# Side-chain variants of a minibinder against a LuxR family regulator

An arginine on one strand of the target offers a binder both a charged tip for a salt bridge and a long stem to pack against. The target is a LuxR family transcriptional regulator from Pseudonocardiaceae, or possibly one domain of it, and the binder is a 64-residue minibinder. Every structure and binding outcome described here is computed, not measured.

Target sequence: MTATEHYTVVSLGALAAELLEQARTQHARRTARTVVSSTSMRATVIALAEGAQLAEHDAPAAATVHVLTGRVRLHTEDREWMLEGGELVQVPPQRHGLDALTDATVLLTVALR

Starting binder sequence: NNYGNRDLTDEQYEEIKKLIEKYGYKPKSRSDVNFAVFVYNPDGSDEYEEEELIRFLKAMGAIQ

Folding the sequences together gives this model.
């Protein structure tokens, strides 16, 4: 049986707050939850306590980072973007990392095909 | 076991690396694989199939 096609409304604000509280108690100071999972795309809310990082990694073929709350620094070797709640950027094609400048939550959306 | 909320242990990484190599690929780096696995199954609770994981790792740019 494939994943159920549920068109469930997700309260991103409520989920982000819940995940951030969890992130503050985790050793890695981060947690996440996938809210959309299909053959064509995935969307995952990631919570990062202040100072937490996602280490540098290669870019997905197509993805966006949407900051739900807080401030983050998206960076490549040559460039950085300072992003705040309500802002969205397409993930750059270079290796990149993400730093939480405050307690922060982001929505990562990845196209799979 | 991968709990998804933290980096893979050495043992977990080696298991995933062997899986990647079984399908004819190589990790680009440990951090690439770690991030992609975190996004794929953040809490380690979701059931997955090996081919689906490998396709996801390719889509994330974590393997070559």
């Amino acid at each position: 049986m494939t994943a159920t096609e549920h068109y469930t409304v997700v309260s991103l604000g409520a989920l982000a707050a819940e995940l951030l509280e969890q992130a503050r108690t985790q050793h890695a100071r981060r947690t996440a939850r996938t809210v959309v999972s299909s053959t064509s795309m995935r969307a995952t809310v990631i919570a990062l306590a202040e100072g937490a990082q996602l280490a540098e990694h290669d870019a997905p073929a197509a993805a966006t980072v949407h900051v739900l709350t807080g401030r983050v620094r998206l960076h490549t070797e040559d460039r950085e973007w300072m992003l705040e709640g309500g802002e969205l950027v397409q993930v750059p094609p270079q290796r990149h990392g993400l730093d939480a400048l405050t307690d922060a939550t982001v929505l990562l959306t990845v196209a799979l095909r | 076991n991968n709990y998804g909320n933290r980096d893979l242990t050495d043992e977990q990484y080696e298991e995933i690396k062997k899986l990647i190599e079984k399908y004819g690929y190589k990790p680009k780096s440990r951090s690439d694989v770690n991030f992609a696995v975190f996004v794929y199954n953040p809490d380690g609770s979701d059931e997955y199939e090996e081919e689906e994981l490998i396709r996801f790792l390719k889509a994330m740019g974590a393997i070559q």

Each mutant is made from the best design so far, called the parent, and is compared with it.

## 1. Y40T and F56S

Binder Tyr40, in helix 2, lies against target Arg42 and hydrogen-bonds to it through the backbone. Binder Phe56, in helix 3, covers target Arg42 and Leu112. The Y40T/F56S mutant shows reduced predicted binding and is set aside. It cannot be placed reliably on the target. Loss of aromatic packing around the arginine is a plausible cause, but the two edits cannot be separated.

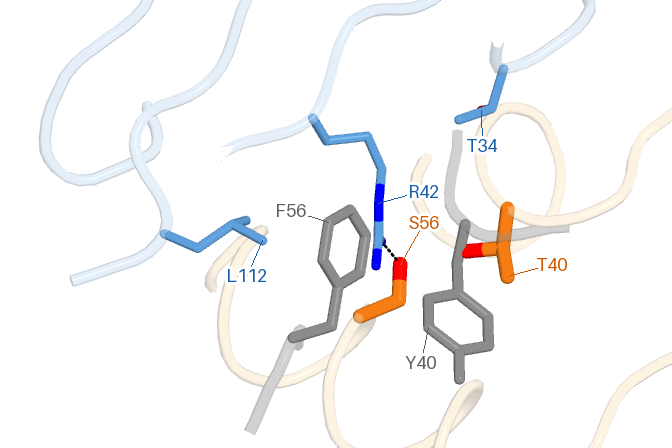
F56S and Y40T near target Thr34, Arg42 and Leu112, with old side chains in gray, new ones in orange and target residues in blue. Here and below, any dashes link polar atoms that lie close in one sampled model; the text follows the consensus of the predictions, so the two can differ.

## 2. K28D and Y40Q

Binder Lys28, in a loop, forms a salt bridge with target Asp58, while binder Tyr40 meets target Arg42. If the binder takes on K28D and Y40Q, its engagement will likely be severely impaired, so the parent stays. No dependable binding geometry emerges. K28D would put like charges where a salt bridge was, which may compound the loss of the tyrosine ring.

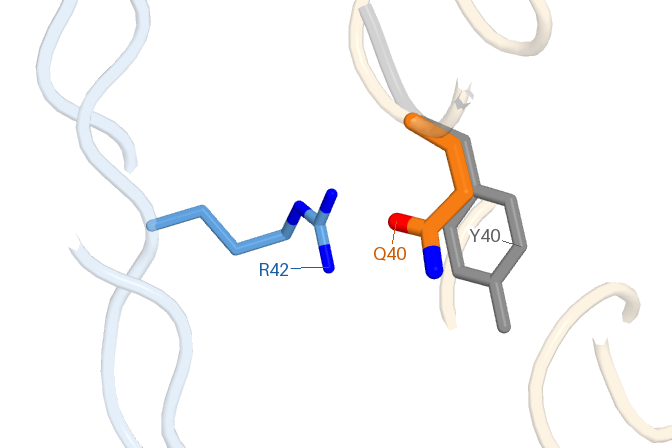
Y40Q beside target Arg42, with the mutant laid onto the parent's pose.

## 3. D7I and F56V

Binder Asp7, in the N-terminal loop, pairs with the charge of target Arg30, and binder Phe56 contacts target Arg42 and Leu112. Predicted affinity following D7I and F56V turns out about unchanged, and the parent is retained. Binder Ile7 only grazes target Ala28 and Arg30, while binder Val56 still reaches target Leu112. A smaller hydrophobic residue may suffice there, although new contacts elsewhere, including a backbone hydrogen bond from binder Gly4 to target Thr31, could be offsetting losses.

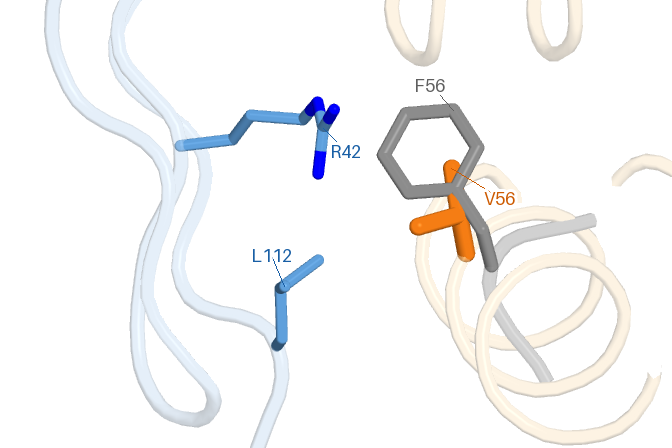
F56V with target Arg42 and Leu112.

## 4. R6D and P42A

Binder Arg6, in the N-terminal loop, makes only glancing contact with target Ala28 and Arg30. Binder Pro42, in helix 2, rests on target Ala32. By the model's reckoning, the R6D/P42A mutant is a far stronger binder, and it becomes the parent.

Binder Asp6 hydrogen-bonds to target His27 and the backbone of target Ala28. Binder Ala42 lies against target Ala32 and Arg33 and forms a backbone-to-backbone hydrogen bond with target Thr34. Both edits may contribute: aspartate removes a positive charge near target Arg30, and alanine supplies the amide hydrogen that proline lacks.

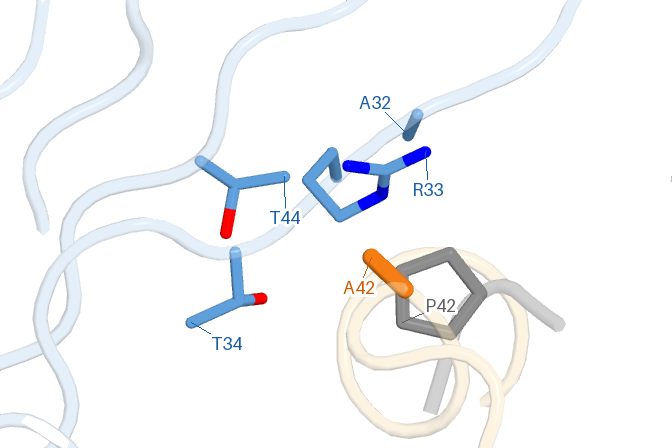
P42A with target Ala32, Arg33, Thr34 and Thr44.

## 5. F35L and V39F

In helix 2, binder Phe35 sits against target His57 and Leu108, and binder Val39 lightly brushes target Thr34, Arg42, Thr44 and Leu108. The F35L/V39F mutant is predicted to be a far worse binder than the parent and is dropped. Binder Leu35 contacts target Leu54 and His57. Binder Phe39 reaches target Ile46 and Leu108, while binder Phe38 loses its contact with that isoleucine. The new ring may crowd its neighbor, though F35L could also be costly.

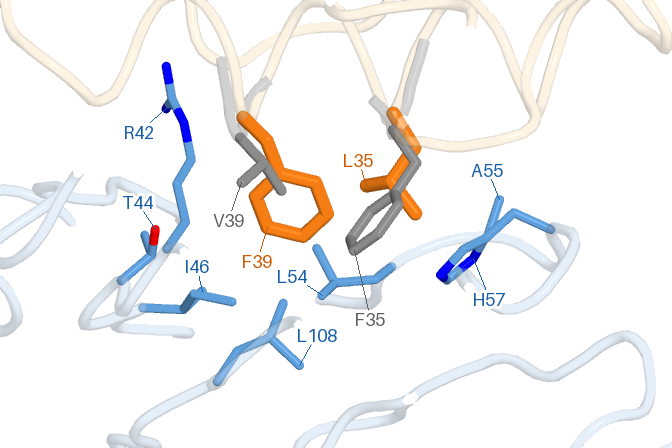
V39F and F35L among target residues including Ile46, Leu54, His57 and Leu108.

## 6. V39Y and D43Y

Binder Val39 has only light contacts with the target strands, and binder Asp43, also in helix 2, just reaches target Thr34. Set against the parent, the V39Y/D43Y mutant is far inferior in computed binding and is not kept. Binder Tyr39 meets target Ile46, Leu54 and Leu108 and hydrogen-bonds to target His57, while binder Tyr43 finds no lasting partner. The binder shifts on the target, suggesting that a ring at position 39 gains its contacts at the expense of the overall fit.

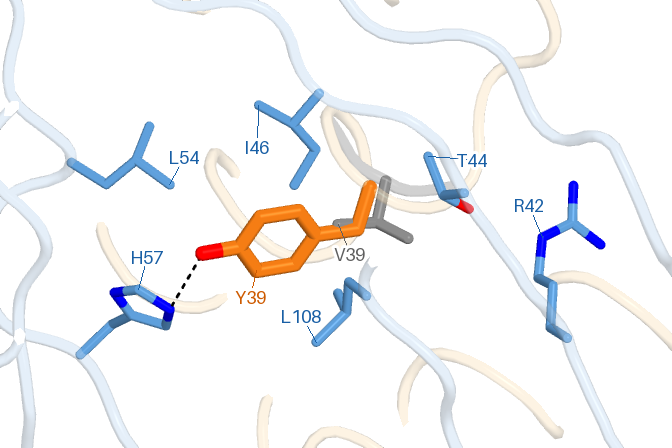
V39Y with target Arg42, Thr44, Ile46, Leu54, His57 and Leu108.

## 7. F38I and M60W

Binder Phe38, in helix 2, nestles among target Arg30, Thr31, Ala32, Ile46 and Leu54. Binder Met60, in helix 3, touches target Val110. The F38I/M60W mutant shows sharply reduced predicted binding, and the parent stands. Binder Trp60 adds contact with target Pro60, but binder Ile38 only skims target Arg30, and binder Asn5 loses hydrogen bonds to target Gln26 and Arg30. The shorter, branched isoleucine probably cannot fill the ring's space, although a cost from tryptophan is not excluded.

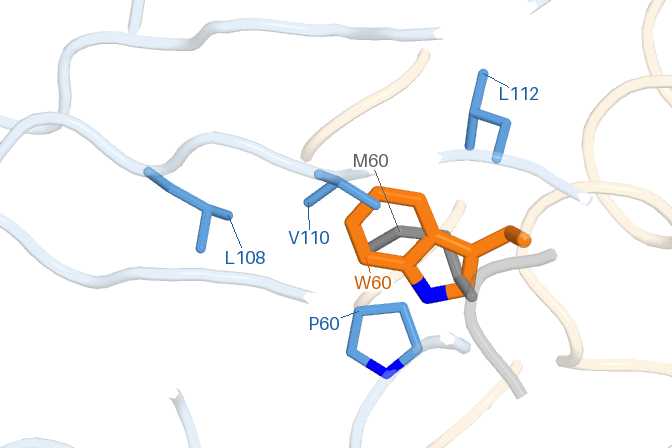
M60W with target Pro60, Leu108, Val110 and Leu112.

## 8. F38S

This edit changes only binder Phe38, whose ring spans from target Arg30 to target Ile46 and Leu54. With F38S, engagement of the target is expected to be greatly impaired, and the edit is discarded. The prediction settles on no trustworthy pose. Small, polar serine presumably leaves the hydrophobic patch uncovered.

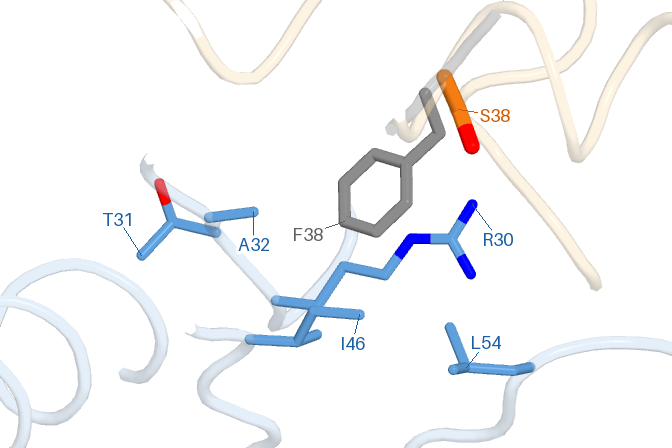
F38S with target Arg30, Thr31, Ala32, Ile46 and Leu54.

## 9. N41F

Binder Asn41 lies in helix 2 and has no consistent contact with the target. Modelled affinity following N41F turns out higher, and the edit is carried forward. Binder Phe41 has no steady partner on the target either, so the contacts do not explain the gain.

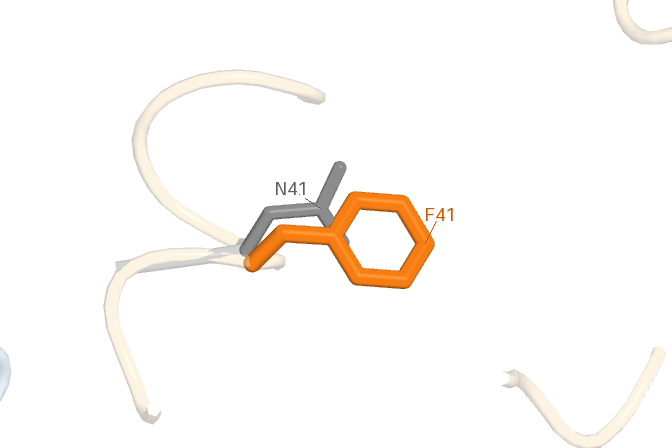
N41F, with no target residue close enough to be drawn.

## 10. N5D and G61A

Binder Asn5 hydrogen-bonds to target Gln26 and Thr31 and, through its backbone, to target Arg30. Binder Gly61, in the C-terminal loop, lies at the fringe of target Asp58 and Ala59. The model rates the N5D/G61A mutant a stronger binder, and it becomes the parent. Binder Asp5 keeps the same hydrogen bonds, and binder Ala61 remains peripheral. A negative charge near target Arg30 may help, but neither edit is tested alone.

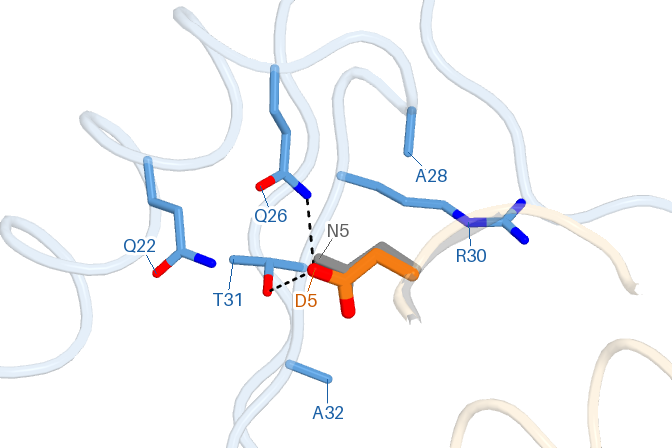
N5D with target residues including Gln26, Arg30 and Thr31.

## 11. A42P

Binder Ala42 contacts target Ala32 and Arg33 and pairs its backbone with that of target Thr34. The A42P mutant, which restores the starting residue, is predicted to be a far worse binder than the parent, so alanine stays. Binder Pro42 touches target Arg33 and Thr34 without the backbone bond. The pose moves, and binder Asp5 loses its hydrogen bonds to target Gln26 and Thr31. This isolated reversal suggests that the backbone pairing helps position the binder, and that P42A contributes to the gain in mutant 4.

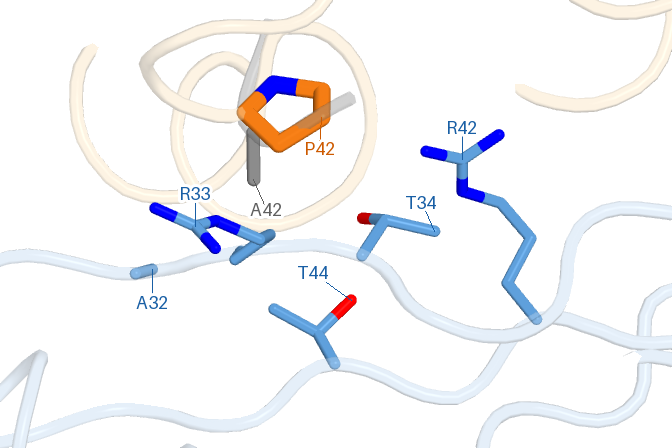
A42P with target Ala32, Arg33, Thr34, Arg42 and Thr44.

## 12. D5G and F56K

Binder Asp5 hydrogen-bonds to target Gln26 and Thr31, and binder Phe56 lies over target Arg42 and Leu112. Compared with the parent, the D5G/F56K mutant has far inferior modelled binding and is dropped. Binder Gly5 retains only the backbone bond to target Arg30. Binder Lys56 gives up the packing and brings a positive charge close to target Arg42. Lost hydrogen bonds, lost packing and repulsion may all contribute.

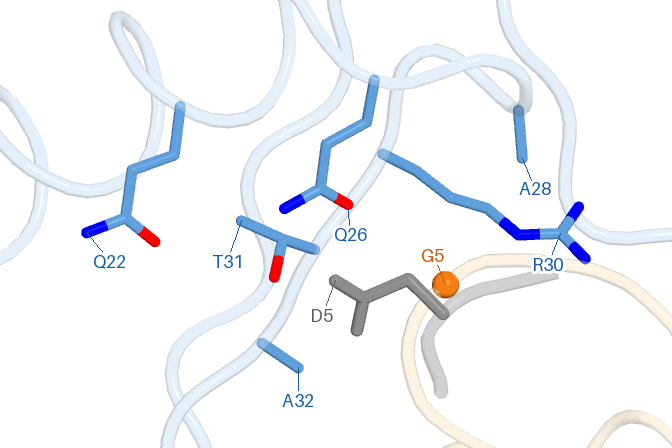
D5G with target residues including Gln26, Arg30 and Thr31.

## 13. D5Y and D6R

Binder Asp5 bonds to target Gln26 and Thr31, while binder Asp6 bonds to target His27 and touches target Ala28. The D5Y/D6R mutant shows reduced binding in the prediction and is not adopted. Binder Tyr5 leans on target Gln26 and Thr31 without hydrogen-bonding to them, and binder Arg6 scarcely reaches target Ala28 and Arg30. This surface appears to suit short hydrogen-bond acceptors better than bulky or basic side chains.

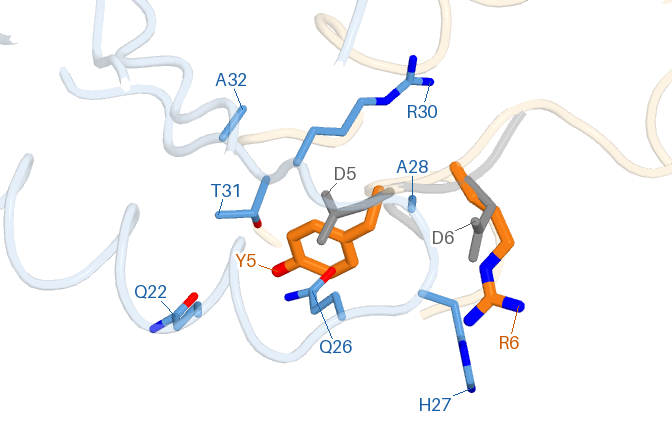
D5Y and D6R with target residues including Gln26, His27, Ala28, Arg30 and Thr31.

## 14. D32W and F38N

Binder Asp32, in helix 2, forms a salt bridge with target Arg95, touches target His57 and hydrogen-bonds to the backbone of target Asp58, despite their like charges. Binder Phe38 covers the patch around target Ile46. If the binder takes on D32W and F38N, its engagement will likely be much weaker, so the parent remains. The mutant's placement is too uncertain to assign contacts. Losing the phenylalanine could be enough, as in mutant 8, which leaves the effect of D32W unresolved.

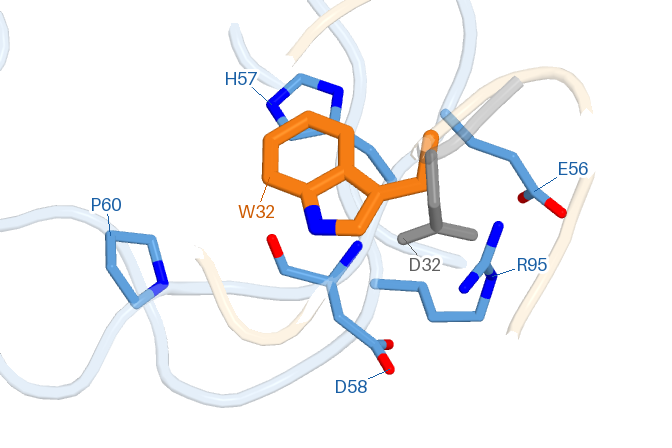
D32W near target Glu56, His57, Asp58, Pro60 and Arg95, with the mutant laid onto the parent's pose.

## 15. K28N and F38Y

Binder Lys28 forms a salt bridge with target Asp58, and binder Phe38 reaches past target Ala32 to target Ile46 and Leu54. Computed affinity following K28N and F38Y turns out far lower, and neither edit is kept. Binder Asn28 replaces the salt bridge with a hydrogen bond. Binder Tyr38 bonds to the backbone of target Thr31 and Ala32 but leaves target Ile46 and Leu54. Its hydroxyl may draw the ring off the hydrophobic patch, with the lost charge pair possibly adding to the cost.

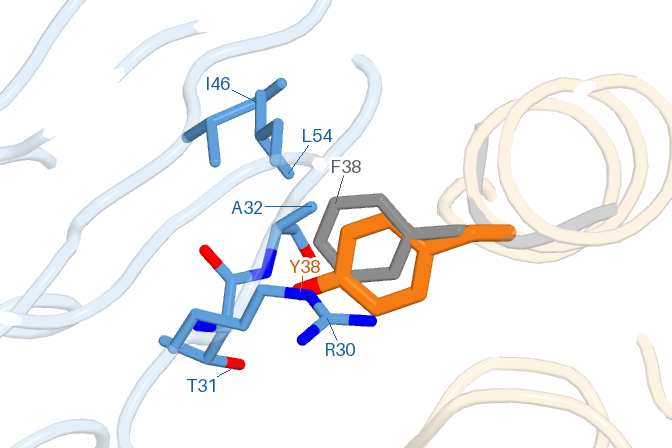
F38Y with target Arg30, Thr31, Ala32, Ile46 and Leu54.

## 16. F38E

Binder Phe38 lies against target Arg30 as well as the neighboring nonpolar residues. By the model's reckoning, the F38E mutant is a weaker binder than the parent, which is retained. Binder Glu38 forms a salt bridge with target Arg30 but loses the ring's other contacts, and binder Asp5 loses its hold on target Gln26 and Arg30. The charge pair may partly compensate, which would explain a milder decline than with serine.

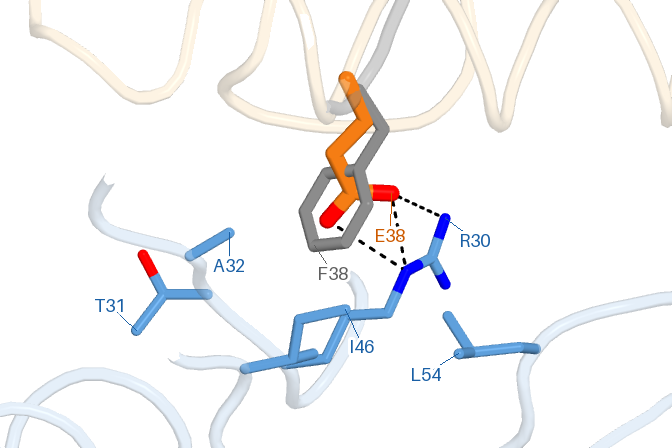
F38E with target Arg30, Thr31, Ala32, Ile46 and Leu54.

## 17. D7W and S31H

Binder Asp7 pairs with target Arg30, and binder Ser31, in helix 2, hydrogen-bonds to the backbone of target Glu56. The D7W/S31H mutant is expected to be a far worse binder than the parent and is set aside. Binder Trp7 makes no stable contact, binder His31 rests on target Ala55 without the serine's bond, and binder Asp5 loses its bonds to target Gln26 and Thr31. Because mutant 3 tolerates losing the same salt bridge, added bulk or the lost serine bond seems the likelier cause.

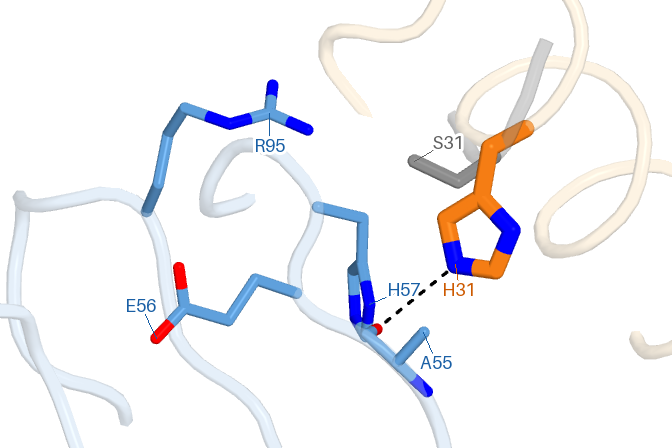
S31H with target Ala55, Glu56, His57 and Arg95.

## 18. D5R and F56W

Binder Asp5 engages target Gln26, Arg30 and Thr31, and binder Phe56 covers target Arg42 and Leu112. Set against the parent, the D5R/F56W mutant proves far inferior in predicted binding and is dropped. Binder Trp56 keeps the phenylalanine's partners, although binder Ala59 loses contact with target Leu112. Binder Arg5 merely rests on target Gln26. Its lost hydrogen bonds and positive charge near target Arg30 are plausible causes, but the larger ring may share the blame.

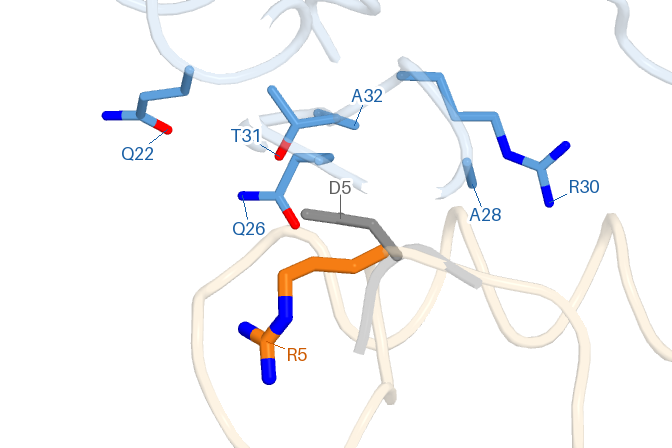
D5R with target residues including Gln26, Arg30 and Thr31.

## The best design and what the target favors

Mutant 10 ranks highest. It carries N5D, R6D, N41F, P42A and G61A, and is predicted to bind far better than the starting design, with a confidently modelled interface.

Final binder sequence: NNYGDDDLTDEQYEEIKKLIEKYGYKPKSRSDVNFAVFVYFADGSDEYEEEELIRFLKAMAAIQ

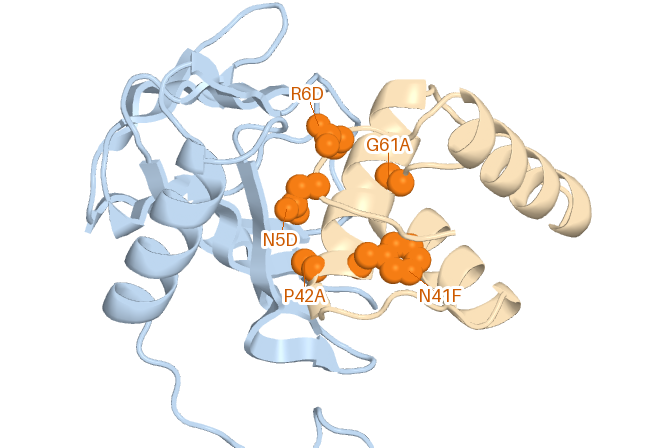
The final complex, with the target in pale blue, the binder in pale orange and side chains that differ from the start as orange spheres.

The predictions favor phenylalanine at binder position 38, bridging target Arg30 and the hydrophobic patch at target Ile46 and Leu54. Every mutant that replaces it ranks lower. They also favor alanine over proline at binder position 42, where the backbone pairs with target Thr34, and phenylalanine at binder position 41, for reasons the contacts do not reveal. Single edits support all three preferences.

The remaining preferences come from paired edits and are less certain. In the binder's N-terminal loop, the predictions favor aspartates at positions 5 and 6, hydrogen-bonded to target Gln26, His27 and Thr31. Around target Glu56, His57, Asp58 and Arg95, they favor keeping the binder's basic Lys28, small polar Ser31, acidic Asp32 and aromatic Phe35. Binder position 56 appears to suit a hydrophobic side chain against target Leu112, and valine may be enough.

The changes to avoid, on these predictions, are aromatic rings at binder position 39, small polar or basic residues at 56, and arginine at 5 or 6. Both mutants that replace binder Tyr40 also rank lower. New contacts do not ensure better predicted binding, particularly when they come with a shifted pose or broken hydrogen bonds in the binder's N-terminal loop.